# Mutating a minibinder against a bacterial DUF234 domain-containing protein

Target, a bacterial DUF234 domain-containing protein: MPVIAPTWLRRDGRLDPERLLEAFVAFWRQHAEALLASTPYAEIAPHLVLMAFLHRVVNGRGRVEREVAIGSGRMDLLVEYGQDRLAMELKVWRPGDPDPKREGLAQLDGYLEGLGLDRGWLLIFDRRPGIARLRDRTTTEVALTPGGREVTVIRA

Starting binder: GTYKRVRKMLKKTIKKLKKGESPESIKKSLRKIIKYVEKEKEKAEGERRENYLLIIDMIHVFISFAEKPERYPILIKFIKFLINLSKVYEQ

Backbone model:
């Protein structure tokens, strides 16, 4: 049987966060136009899309633990894959709201503290009307949480 | 076609959710949809195949939400999103 090596794995089979990030960006760019065109439910699309992507990533060899607060636009996720654990916080940036980055970093910090982890992802999905093209909207950066934990912030 | 049948099956699942049917009944309904889309995926290539793969991934997420009836309201919203997405893919 042929061996298939997903792009988000290192050669030793461990989860590679940088490759995982690249895979997520490619996945989002491939589907984003159609996903965003599904307007009646657009505010829940980021939650579903992220969970669907992560289901593909774990592909029966891991699991995704989650807590979802759709009313607040928040979702906490823990990806478990072998011995790898990656925590994520999802925020939706709604019209009229301030940039959720500061609040999101604080929420992710508390989540990481409770899990005993020192790295994670903060994903901010920008749902403000009239915002620029998809490629202009997807950015990544490294930031520190209030507790000094290094995290990757993704804006999509 | 494929998308119309998927939407019909998804709408049937919504009806079961609104009736409060058991997690086992809901998961069975969702697994039937996965099985159907898997068969159509094997016939498809390129963008169409990738769209079917995403649909399958989403329905697996739905199955995980179906374990807890208190999550049925949000699951209904997720299913309605997929119905709309399938219309976009069909065009």
């Amino acid at each position: 049987m042929p061996v298939i090596a997903p792009t988000w794995l290192r050669r030793d089979g461990r989860l590679d966060p940088e490759r995982l990030l690249e895979a997520f960006v490619a996945f989002w760019r491939q589907h984003a136009e159609a996903l965003l065109a599904s307007t009646p439910y657009a505010e829940i699309a980021p939650h579903l899309v992220l969970m669907a992507f992560l289901h593909r990533v774990v592909n029966g060899r891991g699991r995704v633990e989650r807590e979802v607060a759709i009313g607040s636009g928040r979702m906490d996720l823990l990806v478990e894959y072998g011995q790898d654990r990656l925590a994520m916080e999802l925020k939706v940036w709604r019209p009229g709201d301030p940039d959720p980055k500061r609040e999101g970093l604080a929420q992710l910090d508390g989540y990481l503290e409770g899990l005993g982890l020192d790295r994670g992802w903060l994903l901010i999905f920008d749902r403000r009307p009239g915002i620029a093209r998809l490629r202009d909207r997807t950015t990544t950066e490294v930031a520190l949480t209030p507790g000094g934990r290094e995290v990757t912030v993704i804006r999509a | 076609g494929t998308y119309k049948r998927v939407r019909k099956m998804l709408k049937k699942t919504i009806k079961k959710l609104k009736k409060g049917e058991s997690p086992e009944s809901i998961k069975k309904s969702l697994r039937k949809i996965i099985k159907y889309v898997e068969k159509e995926k094997e016939k498809a290539e390129g963008e169409r195949r990738e769209n079917y793969l995403l649909i399958i991934d989403m329905i697996h997420v739905f199955i995980s939400f179906a374990e807890k009836p208190e999550r049925y309201p949000i699951l209904i919203k997720f299913i309605k999103f997929l119905i709309n997405l399938s219309k976009v893919y069909e065009q």

All structures, and the effects of all mutations, were computed rather than measured.

## Variant 1

The binder received H to S at position 60 and F to E at position 65 in helix 3, and I to L at position 74 in helix 4. H60 had touched target H55, F65 target M51 and R66, and I74 target I70.

Predicted binding was essentially unchanged, and the starting binder remained the parent sequence. S60 still met H55 and E65 formed a salt bridge with R66, but L74 made only glancing contacts. The new charge pair may have offset lost packing.

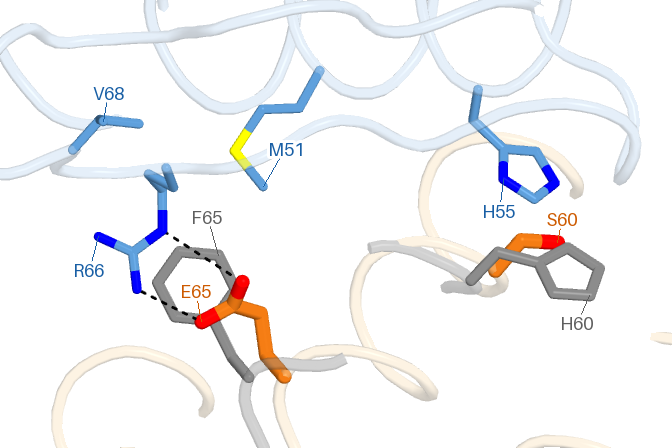
F to E at position 65 and H to S at position 60 near target M51, H55 and R66, with old side chains gray, new ones orange and target residues blue. Dashes in these pictures mark polar contacts in a single prediction; the discussion ignores those that don't recur across predictions.

## Variant 2

The mutations were S to P at position 64, K to V at position 80 and F to R at position 81. S64 had hydrogen-bonded to target R66. In helix 4, K80 had touched target Y41, and F81 target L35, S38, Y41, A45 and L48.

The modelled interaction became far weaker. R81 retained only L48 and added target T39, V80 had no stable contact, and P64 lost the hydrogen bond. A charge in a hydrophobic patch and a proline within a helix were both plausible causes.

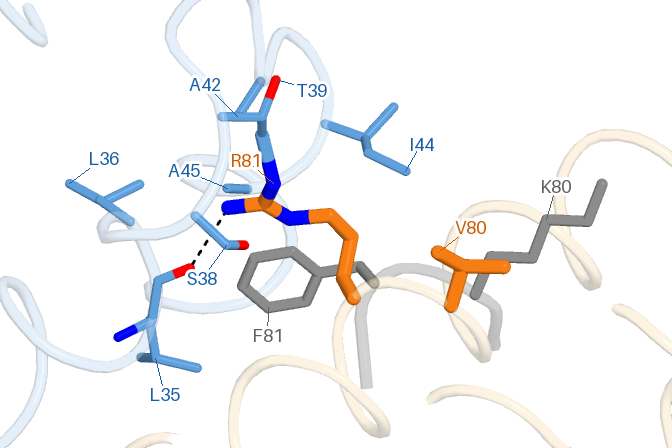
F to R at position 81 and K to V at position 80, with target L35, S38, T39 and A45.

## Variant 3

This variant combined F to N at position 62, I to V at position 74 and Y to H at position 89. F62 had rested on target L48 and I74 on target I70, while Y89, ending helix 4, had hydrogen-bonded to target H31 and touched A34.

It was a much poorer predicted binder. V74 kept its contact, but N62 only grazed the target and H89 disengaged. Binder V61 also left L48, suggesting that reduced cover of this leucine contributed.

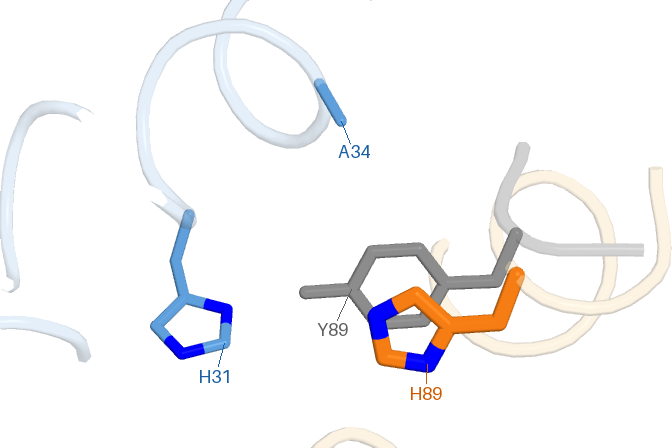
Y to H at position 89, with target H31 and A34.

## Variant 4

Helix 4 received R to E at position 71, F to L at position 81 and N to F at position 84. R71 had lain near the like-charged target R66, F81 in the patch around target L35 and L48, and N84 against target Y41.

Predicted binding was stronger, and this variant became the parent sequence. E71 formed a salt bridge with R66, L81 stayed in the patch and reached target I44, and F84 covered target S38 and Y41. Turning repulsion into attraction probably helped, although no mutation was tested alone.

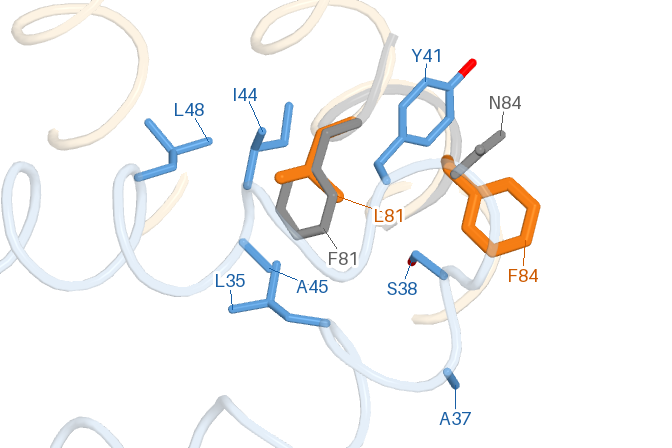
F to L at position 81 and N to F at position 84, with target L35, S38, Y41, I44 and L48.

## Variant 5

Next came V to M at position 61, F to M at position 65 and F to Y at position 78. All three old residues had touched target M51. V61 had also met target L48, F65 target R66 and V68, and F78 target I44, H47 and L48.

The modelled interaction weakened sharply. M61 shifted from L48 to target H55, M65 merely brushed R66, and Y78 lost H47 and M51. The cluster around M51 seemed to depend on shape as well as hydrophobicity.

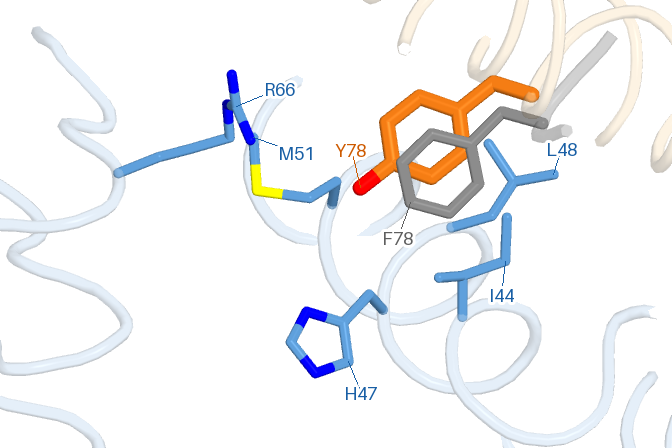
F to Y at position 78, with target I44, H47, L48 and M51.

## Variant 6

The binder received L to T at position 54, E to Y at position 71 and L to Y at position 81. L54, in helix 3, had lain against target F27 and H31, E71 had paired with target R66, and L81 had filled the patch between target L35 and L48.

Predicted binding was weaker. T54 hydrogen-bonded to target R56 and Y81 to the backbone of L35, but these bonds apparently did not repay the lost salt bridge and the lost packing on F27 and H31.

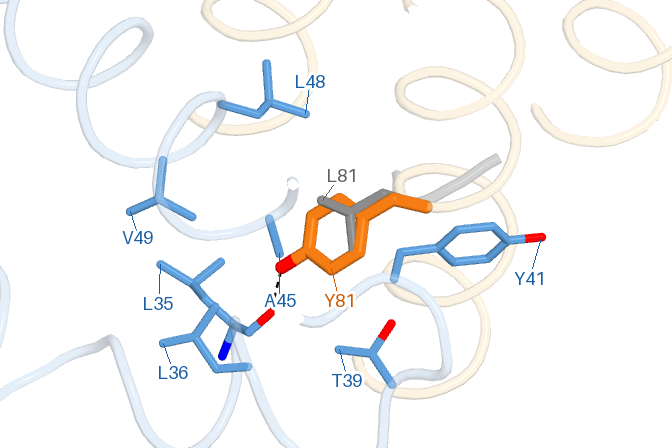
L to Y at position 81, with target L35, T39, Y41 and L48.

## Variant 7

The mutations were F to H at position 62, K to Q at position 77 and L to N at position 81. F62 and L81 had shared target L48, and K77, in helix 4, had grazed target Y41 and I44.

The result was a far poorer predicted binder, with a shifted pose. H62 retained L48 and Q77 settled against Y41 and I44, but N81 made only faint contacts. A small polar amide probably could not replace leucine on this hydrophobic surface.

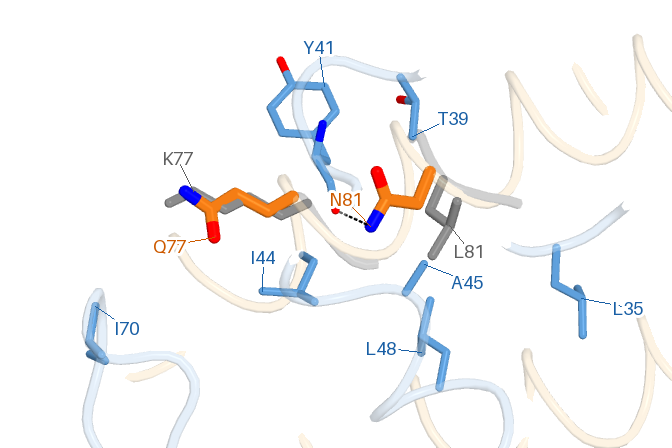
L to N at position 81 and K to Q at position 77, with target L35, Y41, I44 and L48.

## Variant 8

This variant carried M to S at position 58, I to Y at position 74 and F to H at position 78. M58, in helix 3, had touched target L48, I74 target I70, and F78 target I44, H47, L48 and M51.

Predicted binding fell steeply. S58 still met L48, and Y74 hydrogen-bonded to H47 and touched target V68, but H78 lost H47 and M51. More polar side chains likely buried the target's nonpolar surface less well.

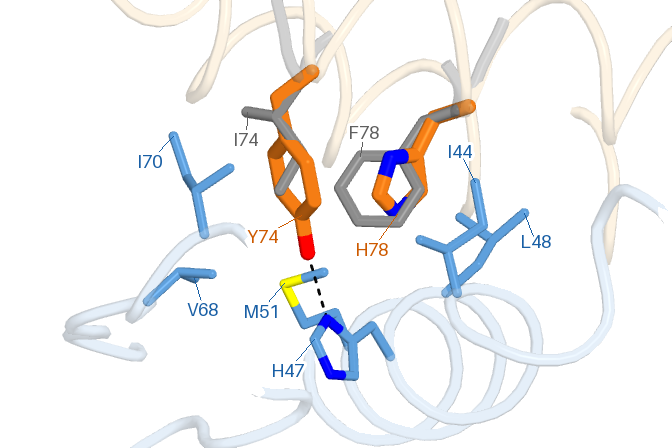
F to H at position 78 and I to Y at position 74, with target I44, H47, M51 and V68.

## Variant 9

The binder received E to A at position 50, D to Q at position 57 and Y to D at position 89. In helix 3, E50 had grazed target Q30 and R56, while D57 had formed a salt bridge with R56 and touched target A52 and H55. Y89 had hydrogen-bonded to target H31.

The modelled interaction was much weaker. A50 and D89 had no lasting contacts, and Q57 touched only R56, with no salt bridge. Removing both acids near this arginine was a likely cause.

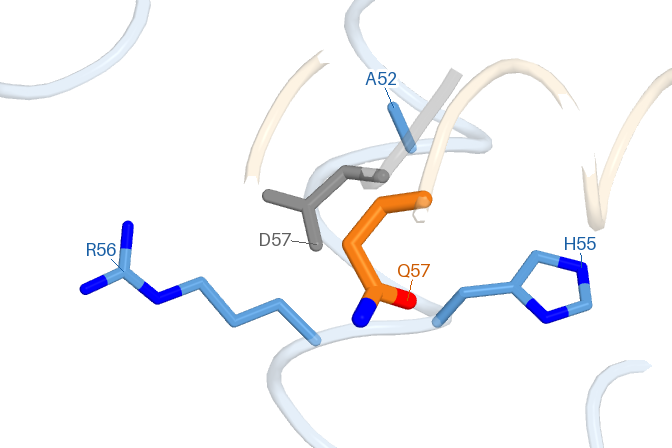
D to Q at position 57, with target A52, H55 and R56.

## Variant 10

Here the mutations were E to R at position 50, V to I at position 61 and F to M at position 84. E50 had lain loosely by target Q30 and R56, V61 against target L48 and M51, and F84 against target S38 and Y41.

Predicted binding was far weaker. I61 added target H55, but M84 and R50 scarcely touched the target, and binder F78 lost M51. Lost aromatic packing, crowding by isoleucine or a positive charge near R56 could each have contributed.

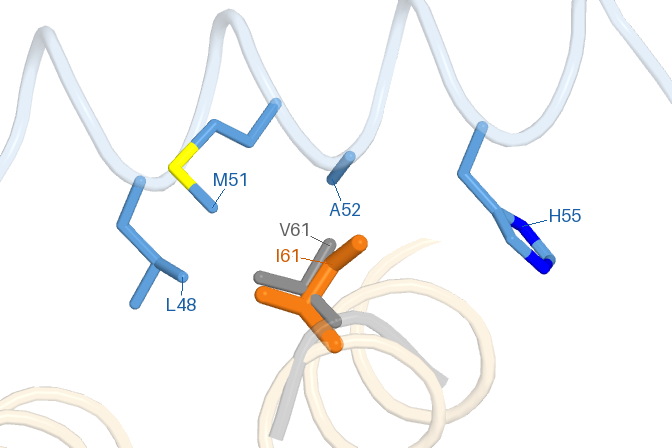
V to I at position 61, with target L48, M51 and H55.

## Variant 11

This variant combined L to N at position 54, M to W at position 58 and E to D at position 71. L54 had touched target F27 and H31, M58 target L48, and E71 target R66.

It proved a much poorer predicted binder. D71 preserved the salt bridge and W58 spread across target H31, L35, L48, V49 and A52, but N54 lost F27. Binder D57 and F62 also lost contacts, so the bulky tryptophan may have displaced its neighbors.

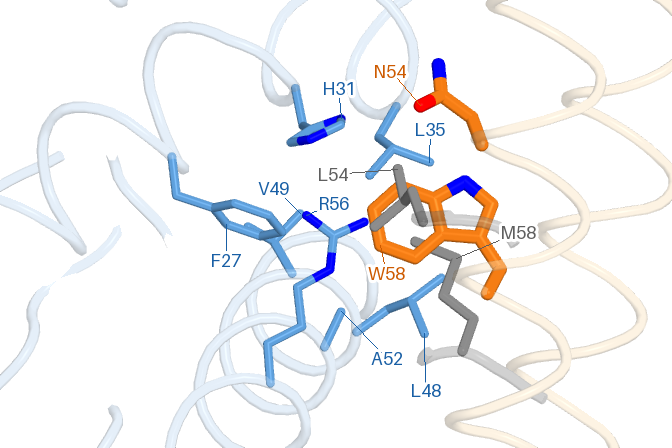
M to W at position 58 and L to N at position 54, with target F27, H31, L35 and L48.

## Variant 12

Helix 4 received F to V at position 78, K to Y at position 80 and F to S at position 84. F78 had spanned target I44, H47, L48 and M51, K80 had touched target Y41, and F84 target S38 and Y41.

The modelled interaction got weaker. Y80 retained Y41, but V78 reached only I44 and S84 just brushed S38. The smaller side chains probably left surface uncovered.

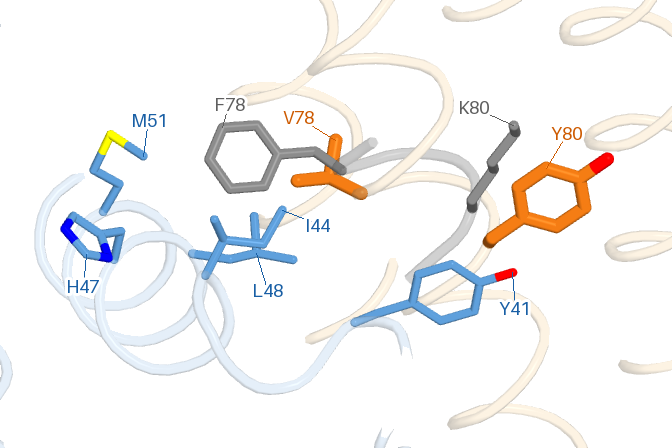
F to V at position 78 and K to Y at position 80, with target Y41, I44, L48 and M51.

## Variant 13

The mutations were I to V at position 14, L to F at position 54 and S to A at position 86. I14, in helix 1, and S86, in helix 4, had made no stable target contact. L54 had rested on target F27 and H31.

This was a better predicted binder, and it became the parent sequence. F54 kept both contacts and added target L35 and A52. Binder E50 gained a salt bridge with target R56 and a hydrogen bond to H31, while binder Y89 lost its own bond to H31. Fuller packing by F54 was the likeliest explanation, although V14 and A86, still out of contact, could have acted indirectly.

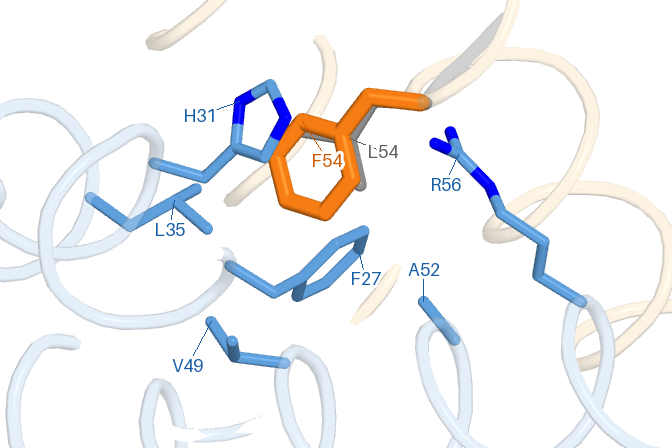
L to F at position 54, with target F27, H31, L35 and A52.

## Variant 14

The binder received E to Y at position 50, F to I at position 54 and F to I at position 84. E50 had bonded to target H31 and R56, F54 had touched target F27, H31, L35 and A52, and F84 now lay on target A37 and S38.

Predicted binding weakened. Y50 hydrogen-bonded to target Q30 but lost the salt bridge, I54 retained only F27 and H31, and I84 made slight contact. Isoleucine seemed to lack the reach of phenylalanine.

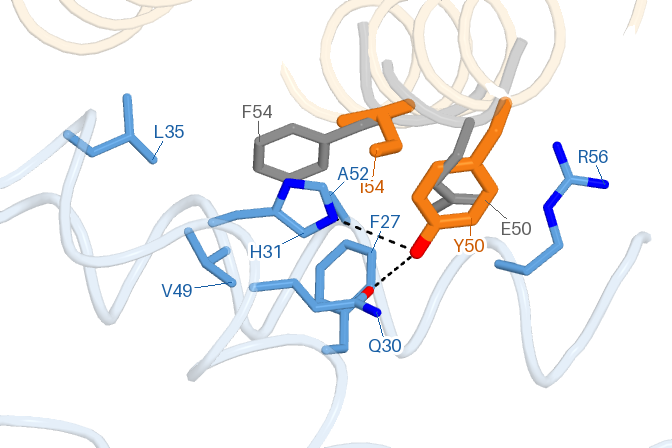
F to I at position 54 and E to Y at position 50, with target F27, Q30, H31 and R56.

## Variant 15

This variant carried M to E at position 58, E to D at position 71 and F to K at position 84. M58 had touched target L48, E71 had paired with target R66, and F84 had covered target A37 and S38.

The modelled interaction became far weaker, and the binder could not be placed reliably. Contacts therefore offered no explanation, although charges replacing two hydrophobic residues would be costly to bury.

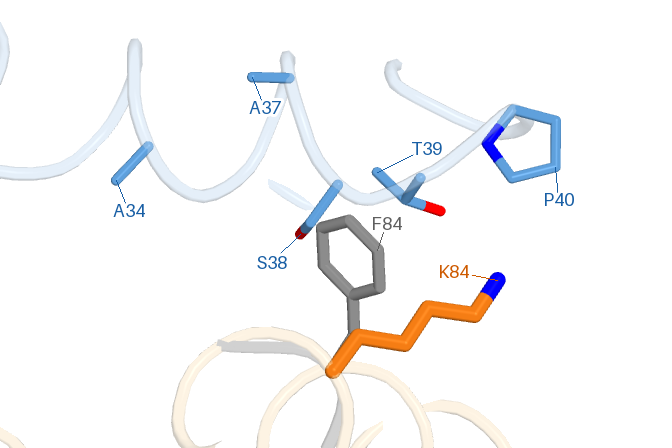
F to K at position 84, with target A34, A37 and S38.

## Variant 16

Helix 3 received E to L at position 50, F to W at position 54 and D to Y at position 57. Both acids had formed salt bridges with target R56, and F54 had packed among target F27, H31, L35 and A52.

Predicted binding was much weaker. L50 disengaged, W54 lost H31 and L35, and Y57 lay against target A52, H55 and R56 without a charge to offer. Losing both salt bridges probably mattered, and tryptophan may have been too large.

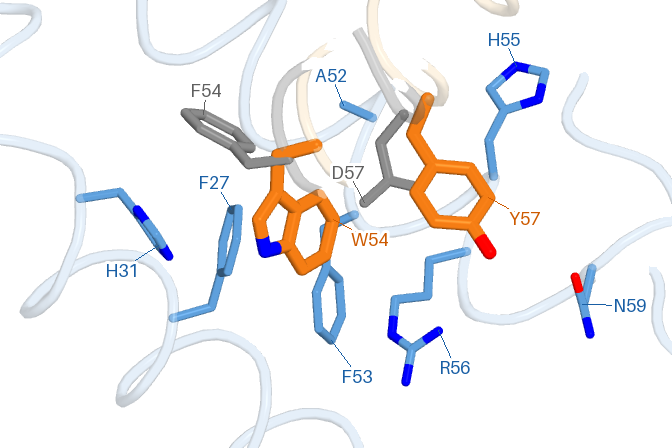
F to W at position 54 and D to Y at position 57, with target F27, H31, A52 and R56.

## What the predictions favored

Variant 13, which also carried the mutations of variant 4, was the best design overall. It was a far better predicted binder than the starting sequence, with a confidently modelled interface.

Final binder: GTYKRVRKMLKKTVKKLKKGESPESIKKSLRKIIKYVEKEKEKAEGERRENYLFIIDMIHVFISFAEKPEEYPILIKFIKLLIFLAKVYEQ

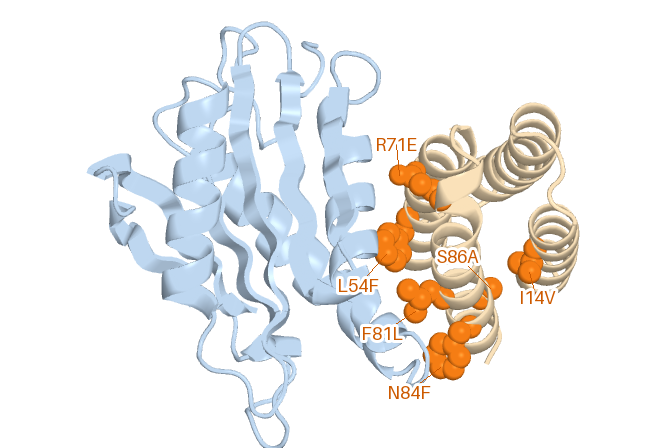
The final complex, with the target pale blue, the binder pale orange and side chains that differ from the start as orange spheres.

The predictions favored a fitted hydrophobic face on binder helices 3 and 4. M58, V61, F62, F78 and L81 surrounded target L48, while V61, F65 and F78 covered target M51. Phenylalanine suited position 54, against target F27, H31, L35 and A52, and position 84, over target A37 and S38. Acids were favored at the edges, with E50 and D57 facing target R56 and E71 facing target R66.

Because mutations came in groups, individual preferences remained inferences. The predictions argued against polar or charged residues at positions 58, 62, 78 and 81, tryptophan at 54 or 58, smaller side chains at 78 or 84, proline in helix 3, and removing the acids beside the target's two arginines.